Interviewer: A phenylalanine sits right beside a pair of aspartates on our target, a colicin D immunity protein domain-containing protein from a Gammaproteobacteria bacterium. The binder is an antibody Fv.

The target sequence is MITINLRESLIDLLRIIASVDEQLNYEKRVPIENVLDELICGWFDDLYNPNTTLFETAFNSQERRELDRFNYFFEKYVESIPDSPKLIDLQTSDEWKKIQSLANDTINKCGWDE

The starting Fv is VH: DVQLQESGPSLVKPSQTLSLTCSVTGDSITSGSWSWIRKFPGNRLEYMGYVSIVGYTYYNPSLKSRISITRDTSKNQYYLDLNSVTTEDTATYYCANNRMGYWGQGTLVTVSA VL: DIVLTQSPATLSVTPGNSVSLSCRASQSASFLFHWYQQKSHESPRLLIKFRSKLASGIPSRFSGSGSGTDFTLSINSVETEDFGMYFCQQHGSGSRTFGGGTKLEIK

Computed backbone of the complex, before any changes:
Amino acid sequence: MITINLRESLIDLLRIIASVDEQLNYEKRVPIENVLDELICGWFDDLYNPNTTLFETAFNSQERRELDRFNYFFEKYVESIPDSPKLIDLQTSDEWKKIQSLANDTINKCGWDE
Amino acid sequence: DVQLQESGPSLVKPSQTLSLTCSVTGDSITSGSWSWIRKFPGNRLEYMGYVSIVGYTYYNPSLKSRISITRDTSKNQYYLDLNSVTTEDTATYYCANNRMGYWGQGTLVTVSA
Amino acid sequence: DIVLTQSPATLSVTPGNSVSLSCRASQSASFLFHWYQQKSHESPRLLIKFRSKLASGIPSRFSGSGSGTDFTLSINSVETEDFGMYFCQQHGSGSRTFGGGTKLEIK
């Protein structure tokens, strides 16, 4: 039986957001029309539900503070990103670059850079 | 292409449990989150709840004591159970992916004695 | 919960004219704010995602704007295929809610 793990899934999504190479690999794995929409919905609709027991079990308090900080800025910047169905179009967005940098910073502060 | 199809009874008696199935084709149910929505007579939509990619459920607070959303990954299906129905639960029920880009055709369920 | 109030309830328009549909939230809504169309005998269809971005396959005559508590769906040069119901929807504050809808009909 395959067990889907919130901790692993959310960290993996964050790594995809943080890395152009991971975004390219992600695009190859899924038949998606819009990579940006997939990443946004994966975070906001699917995985980032911080007020749940499952989330509080999956992440310690320090990790939850860093994820909350990332979520605040992700929400703040994402509205300004042009609708970009292809990965290459995302790489010209200053707002997307800020989100990528913040994701990488979160990964480093939480020790998920393995 | 992703396709969703609702199935279940079209008539349910008051106080019984309404049980519906959504069959998903074209994608694995484990690769996304899946919702139930209903439309009442008079065209009002109500978001009922969802089951997430990791099995977390969200329920509309107005329904939380009566609603259950579950999934069976081996059948690529997810389910709605709504307990203790009344005539106020008469509606067209839709399954949809959590992004709301893909909707089933809807199934009318009438609750009457 | 955030209550979404749509106005007007019914909007009559001659094809070719432009319209705006209003959705007001009872408290500030996040950018996770969407618009749906539902024609007679069809399932709802996503029109606008994240306040202002067109969903896949949606004509450019549709646009969304607004933030905070006030949101607008605009249709430039309404076509006969556009008649039907329009719903706003928000995701946030621990809930997902729809507005009561606006019926767009031929004048």

Designer: That phenylalanine is F44, followed in its helix by D45 and D46. Binder residues carry VH or VL and are numbered sequentially along each chain; the others are the target's. All structures and binding changes here are computed, with nothing measured at the bench.

Interviewer: The first mutant has R to H at VH position 99, plus S to D at position 30 and F to L at position 50 in VL. Is it worse than the parent sequence?

Designer: Yes, it is predicted to be far worse. In the parent, VH R99 in CDR-H3 forms a salt bridge with E38, VL F50 rests on I40, and VL S30 grazes E75. The mutant cannot be placed reliably. Losing a positive charge and adding a negative one plausibly suits this acidic surface poorly.

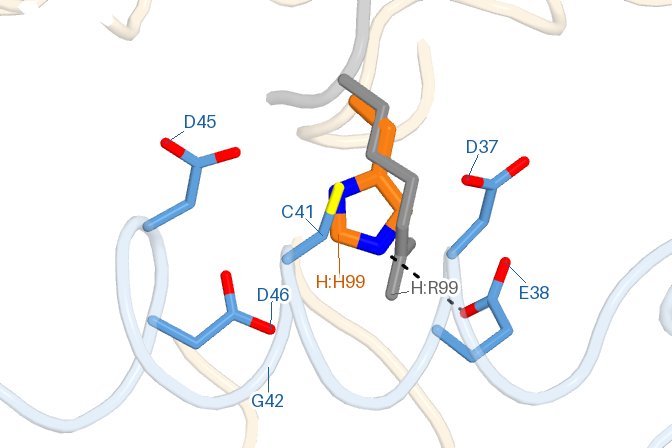
VH R to H at position 99 near target E38 and C41, with the old side chain gray, the new one orange and target residues blue. Each close-up shows one of several predicted models, with close polar atoms joined by dashes; a bond that most other predictions lack is treated as absent in the text.

Interviewer: Rate G to S at VH position 32, with H to R at position 91 and G to K at position 92 in VL: positive, negative or null?

Designer: Positive, by the prediction, so this becomes the parent sequence. In CDR-L3, VL R91 makes a salt bridge with D45 where histidine made a hydrogen bond. VH S32 only brushes E38, and VL K92 finds no lasting partner. The new charge pair is the likeliest explanation, though it isn't tested alone.

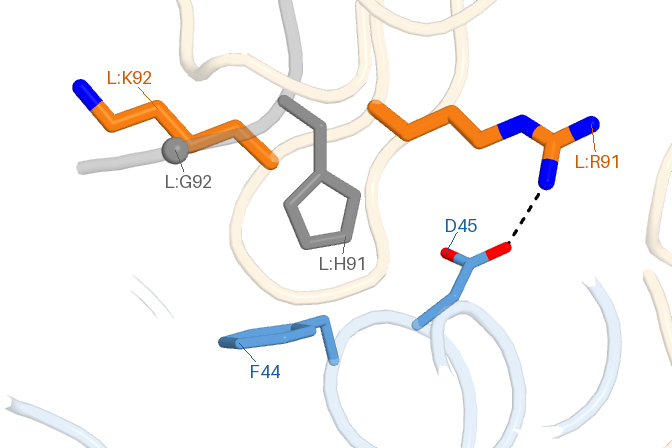
VL H to R at position 91 and G to K at position 92, with target F44 and D45.

Interviewer: Take I to W at position 53 and R to F at position 99 in VH, with R to Y at position 51 and K to F at position 53 in VL. Does that reduce binding?

Designer: Yes, predicted binding falls sharply, and no dependable pose emerges. Aromatics replace VH I53, which lay against L47; VL K53, which skimmed the target; and the arginines paired with E38 and E79. Stripping so much positive charge probably hurts.

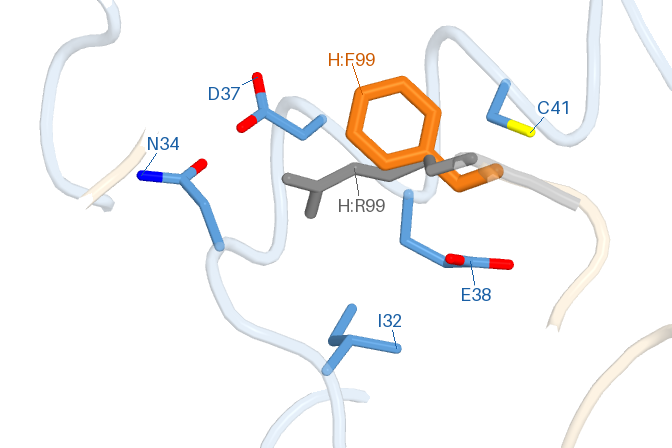
VH R to F at position 99, with target D37, E38 and C41.

Interviewer: With S to N at position 33 and M to K at position 100 in VH, and K to R at VL position 53, is binding gained or reduced?

Designer: Greatly reduced, in the model. VH N33 keeps serine's hydrogen bond to D46 and adds the D45 backbone, VH K100 edges toward E38, and VL R53 bonds to the backbone of V78, I81 and P82. But the pose shifts: VL F31 leaves I40, and VL K49 loses its packing on D37 and its bridge to D83. Those losses may outweigh the new bonds.

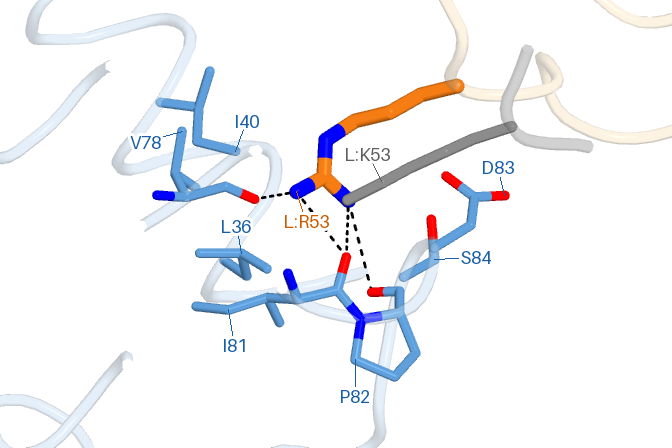
VL K to R at position 53, with target V78, I81, P82 and D83.

Interviewer: Classify D to E at position 27 and I to W at position 53 in VH, with F to Y at position 50 and R to Q at position 96 in VL: affinity-enhancing, affinity-reducing or neutral?

Designer: Predicted to be affinity-reducing. VL Y50 stays on I40 and gains a hydrogen bond to D37, while VH E27 moves from the target's P31 to I32. However, VH W53 loses L47 and VL Q96 loses the salt bridge to D45, as the Fv shifts.

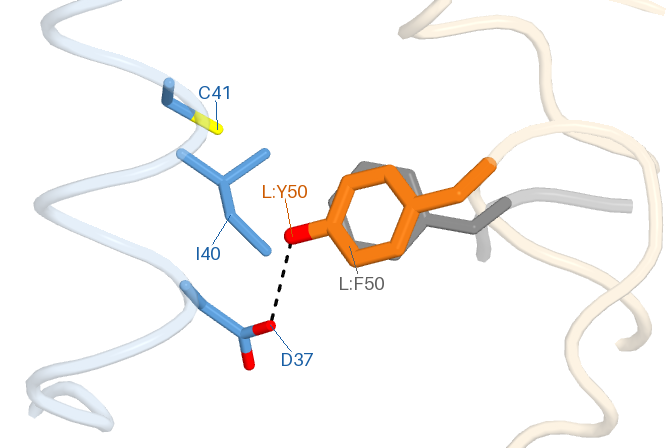
VL F to Y at position 50, with target D37, I40 and C41.

Interviewer: Consider Y to L at position 50, N to K at position 98 and R to I at position 99 in VH, with K to H at VL position 49. Improvement or regression?

Designer: A large predicted regression. VH K98 trades a hydrogen bond to D46 for salt bridges with E38 and D46, but VH I99 retains only C41. VH L50 loses a faint contact with D45. In the framework, VL H49 hydrogen-bonds to D37 where lysine bridged D37 and D83. Positive charge apparently isn't interchangeable between positions.

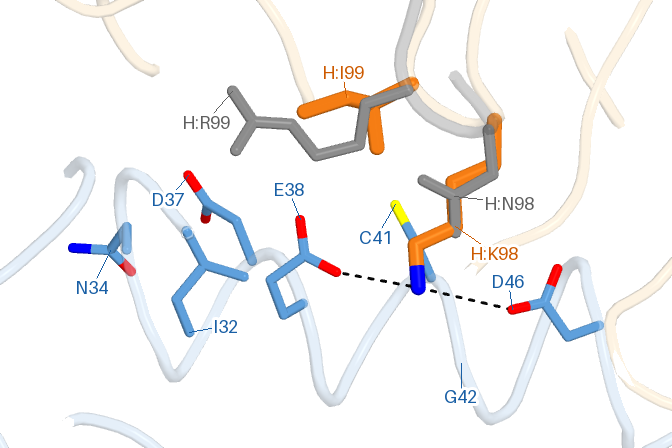
VH N to K at position 98 and R to I at position 99, with target E38, C41 and D46.

Interviewer: Now I to S at position 53 and R to K at position 99 in VH, with R to G at position 51 and G to E at position 94 in VL. Is this worse than the parent?

Designer: No, it is predicted to be far better and becomes the new parent sequence. VH S53 in CDR-H2 exchanges contact with L47 for side-chain and backbone hydrogen bonds to D46. VH K99 preserves the E38 bridge, and VL E94 only brushes N49 and T52.

VL G51 gives up the E79 bridge, and the VL K49 bridge to D83 and VL R96 bridge to D45 also go. In the shifted pose, though, VH Y56 meets T52, while VL S30 and VL S67 hydrogen-bond to E75 and E79. I infer a better overall fit, without crediting any one mutation.

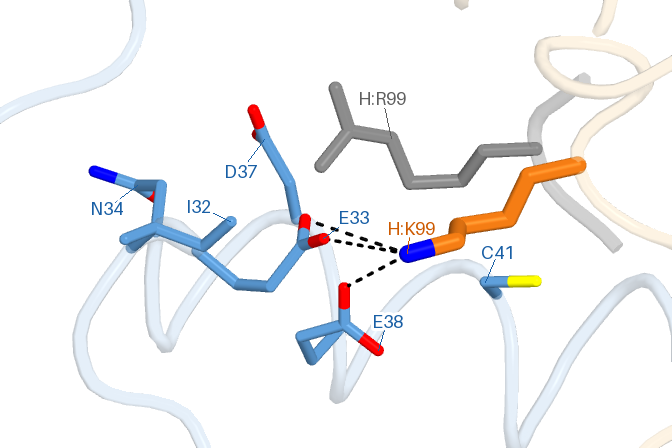
VH R to K at position 99, with target D37, E38 and C41.

Interviewer: How do you rate V to T at position 54 and Y to P at position 56 in VH, with F to S at position 31 and K to S at position 92 in VL?

Designer: Strongly negative, most likely; the prediction settles on no trustworthy pose. In the parent, VL F31 in CDR-L1 nestles among I40, F44, E75, V78 and E79, and VL K92 now pairs with E75. VH V54 covers N5 and L6, and VH Y56 covers T52 and L54. The mutations presumably weaken both greasy patches at once.

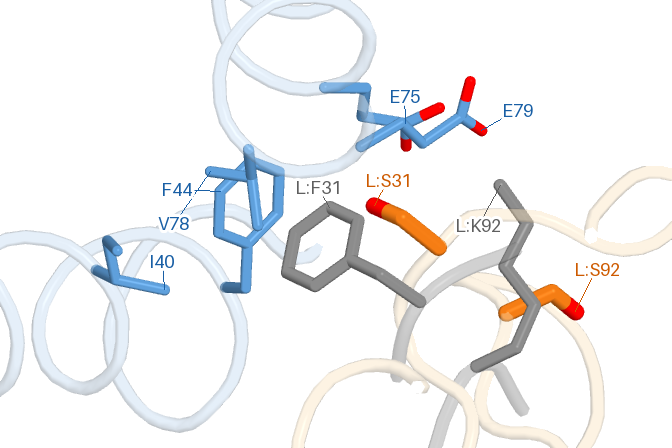
VL F to S at position 31 and K to S at position 92, with target I40, F44, E75 and V78.

Interviewer: Do Y to L at position 50, S to Y at position 53 and Y to F at position 56 in VH, with E to T at VL position 94, reduce binding?

Designer: Yes, modelled binding drops. VH F56 spreads across I2, L6, L47 and L54, while VH L50 and VL T94 remain marginal. VH Y53 leans on D46 and L47 without serine's hydrogen bonds, and VH V54 loses L6. The extra hydrophobic contact doesn't seem to repay those losses.

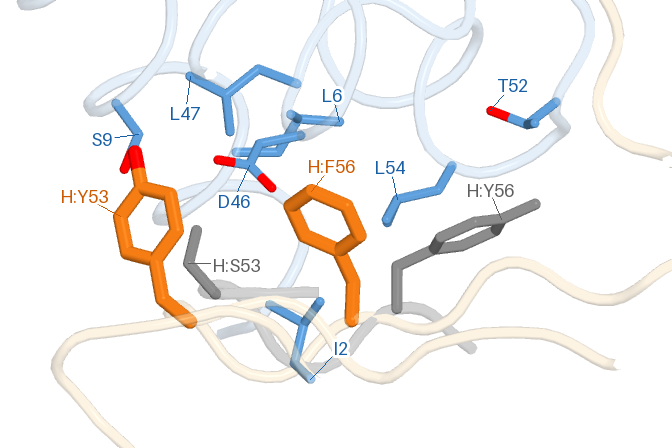
VH Y to F at position 56 and S to Y at position 53, with target L6, D46, L47 and L54.

Interviewer: With V to S at VH position 54, and F to Y at position 31 and R to H at position 91 in VL, is binding gained or reduced?

Designer: Heavily reduced, according to the prediction, with the placement uncertain. The mutations remove the valine on L6 and the arginine paired with D45. Tyrosine also brings a hydroxyl to the pocket by F44, which may not accommodate it.

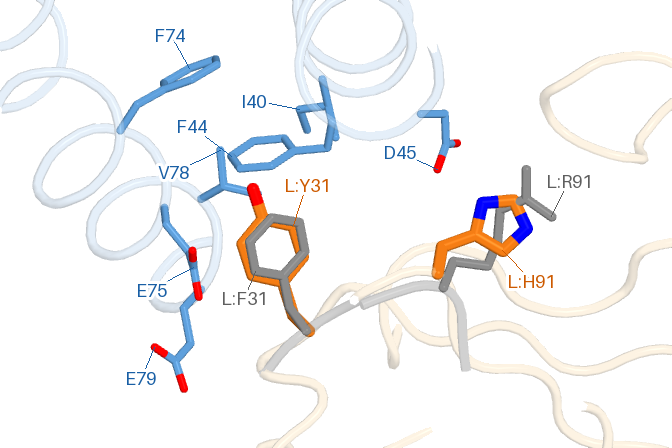
VL F to Y at position 31 and R to H at position 91, laid onto the parent's pose, with target F44, D45 and E75.

Interviewer: How would you classify S to D at position 53 and Y to G at position 56 in VH, with F to L at VL position 31?

Designer: Strongly affinity-reducing, as computed, and again without a reliable pose. In the parent's arrangement, VH D53 would face the like-charged D46, VH G56 would leave T52 and L54 uncovered, and VL L31 would offer F44 no aromatic ring.

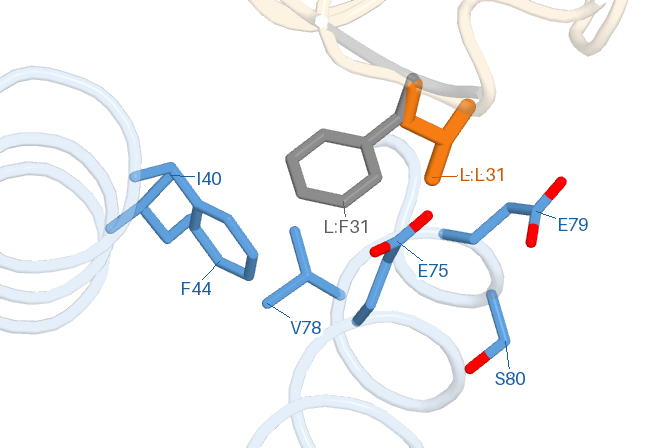
VL F to L at position 31, laid onto the parent's pose, with target I40, F44 and V78.

Interviewer: Take S to Y at position 53, N to Y at position 98 and K to R at position 99 in VH, with R to H at VL position 91. Improvement or regression?

Designer: A large regression is predicted. The pose moves, VH R99 bridges D46 as well as E38, and VH Y98 presses against D45 and D46, which asparagine only grazed. But VH Y53 abandons the D46 hydrogen bonds for L47, and VL H91 reduces the D45 salt bridge to a hydrogen bond. Arginine serves at VH position 99 in earlier parents, so I suspect the other mutations.

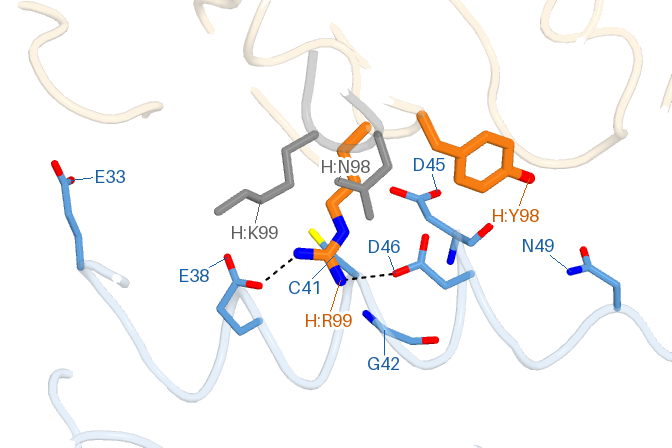
VH K to R at position 99 and N to Y at position 98, with target E38, D45 and D46.

Interviewer: Next comes N to I at VH position 98, with F to V at position 31, K to R at position 53 and R to K at position 91 in VL. Is it worse?

Designer: Yes, far worse in the prediction. VH I98 settles against D45, VL K91 keeps the D45 bridge, and VL R53 reaches D37, beyond lysine's contacts around I81 and D83. Yet the smaller VL V31 misses I40, and VL S30, VL S67 and VL K92 lose their bonds to E75 and E79. That edge of the interface appears to loosen.

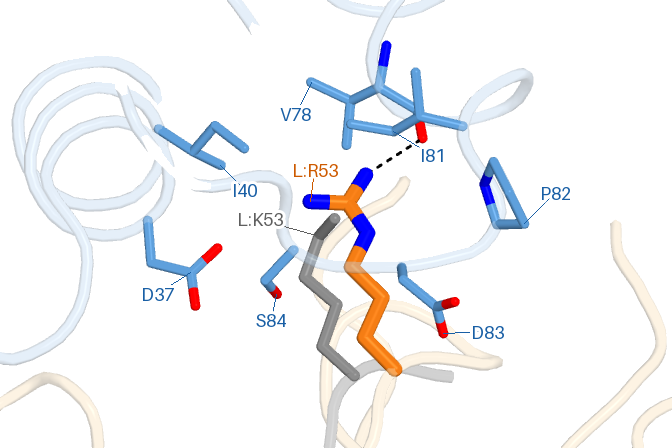
VL K to R at position 53, with target D37, V78, I81 and D83.

Interviewer: Rate S to L at VH position 53, with S to G at position 30, L to P at position 32 and R to H at position 91 in VL.

Designer: Very negative, the model suggests. VL P32 still touches F44, but VH L53 cannot replace serine's bonds to D46, VL G30 loses the hydrogen bond to E75, and VL H91 loses the charge pair with D45. The pose shifts, and the VL S67 and VL K92 bonds disappear too.

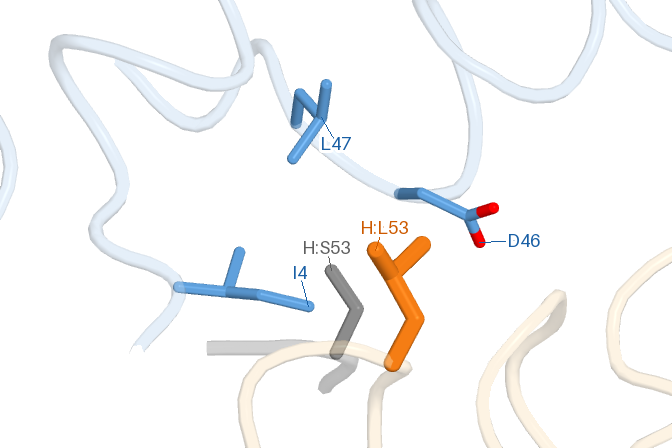
VH S to L at position 53, with target D46 and L47.

Interviewer: Does Y to L at VH position 50, with F to Y at position 31 and F to L at position 50 in VL, reduce binding?

Designer: Yes, expected binding falls steeply, and the complex has no convincing pose. VH Y50 only skims N49 in the parent, so I suspect the loss of the VL phenylalanines, which both lie against I40.

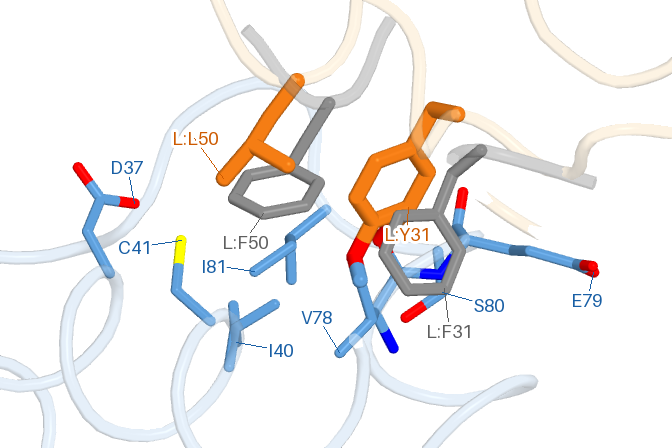
VL F to Y at position 31 and F to L at position 50, with target I40, C41 and V78.

Interviewer: With K to Y at VH position 99, and S to R at position 30 and S to F at position 52 in VL, is binding gained or reduced?

Designer: Much reduced, as modelled. VH Y99 lies against D37 and C41 but forfeits the E38 bridge. VL F52 finds new contact with E79, I81 and P82. VL R30 bridges E75 and E79, yet sits near the target's like-charged K76, and VL S67 and VL K92 lose those same glutamates. Its bridges may simply replace existing bonds.

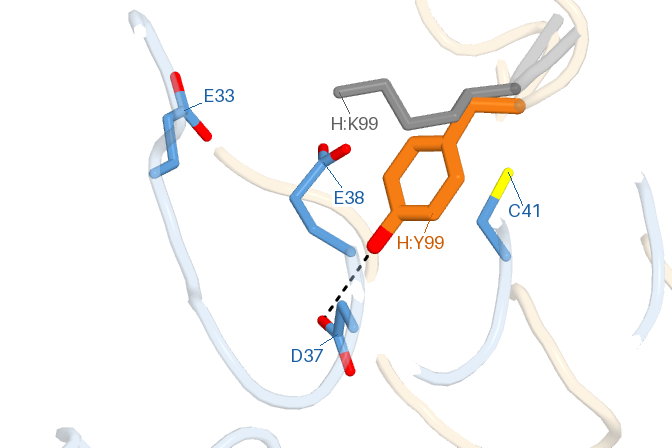
VH K to Y at position 99, with target D37, E38 and C41.

Interviewer: Classify S to N at position 53 and V to Q at position 54 in VH, with F to K at VL position 31.

Designer: Predicted to be strongly affinity-reducing, with no credible pose. Glutamine and lysine put polar groups where the parent meets L6, I40 and F44, and asparagine may not reproduce serine's fit at D46.

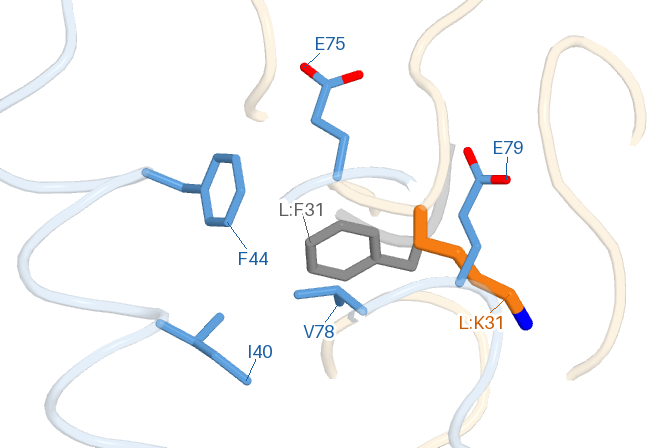
VL F to K at position 31, with target I40, F44, E75 and V78.

Interviewer: Which design comes out best overall?

Designer: The seventh mutant, predicted to bind far better than the start, with a confidently modelled interface. It carries VH S32, S53 and K99, and VL G51, R91, K92 and E94.

Its sequence is VH: DVQLQESGPSLVKPSQTLSLTCSVTGDSITSSSWSWIRKFPGNRLEYMGYVSSVGYTYYNPSLKSRISITRDTSKNQYYLDLNSVTTEDTATYYCANNKMGYWGQGTLVTVSA VL: DIVLTQSPATLSVTPGNSVSLSCRASQSASFLFHWYQQKSHESPRLLIKFGSKLASGIPSRFSGSGSGTDFTLSINSVETEDFGMYFCQQRKSESRTFGGGTKLEIK

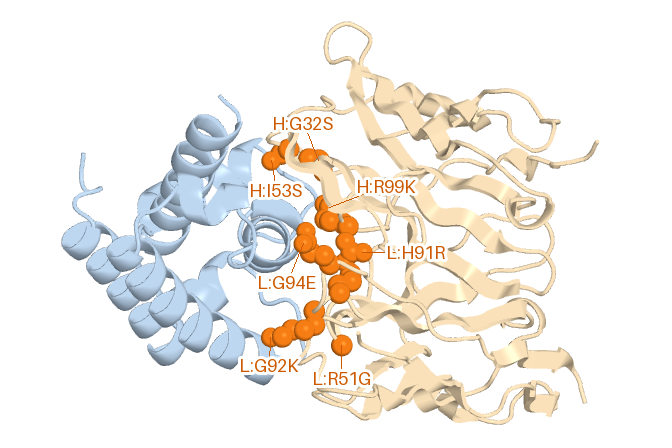
The whole final complex, with the target pale blue, the binder pale orange and side chains that differ from the start as orange spheres.

Interviewer: So what does this target want from a binder?

Designer: The predictions favor hydrophobic contacts surrounded by well-placed partners for its acids. Keep VL F31 in the pocket by I40, F44 and V78, supported by VL L32 and VL F50, and keep VH V54 and VH Y56 over L6 and L54.

They favor lysine or arginine at VH position 99 for E38, VL R91 for D45, VL K49 for D37 and VL K92 for E75. Small serines suit VH positions 33 and 53 at D46, and VL positions 30 and 67 at E75 and E79.

Avoid replacing VL F31, removing the charge at VH position 99, putting bulk or an acid at VH position 53, or adding contacts at the expense of existing ones. Since the mutations always come in groups, each of these preferences remains an inference.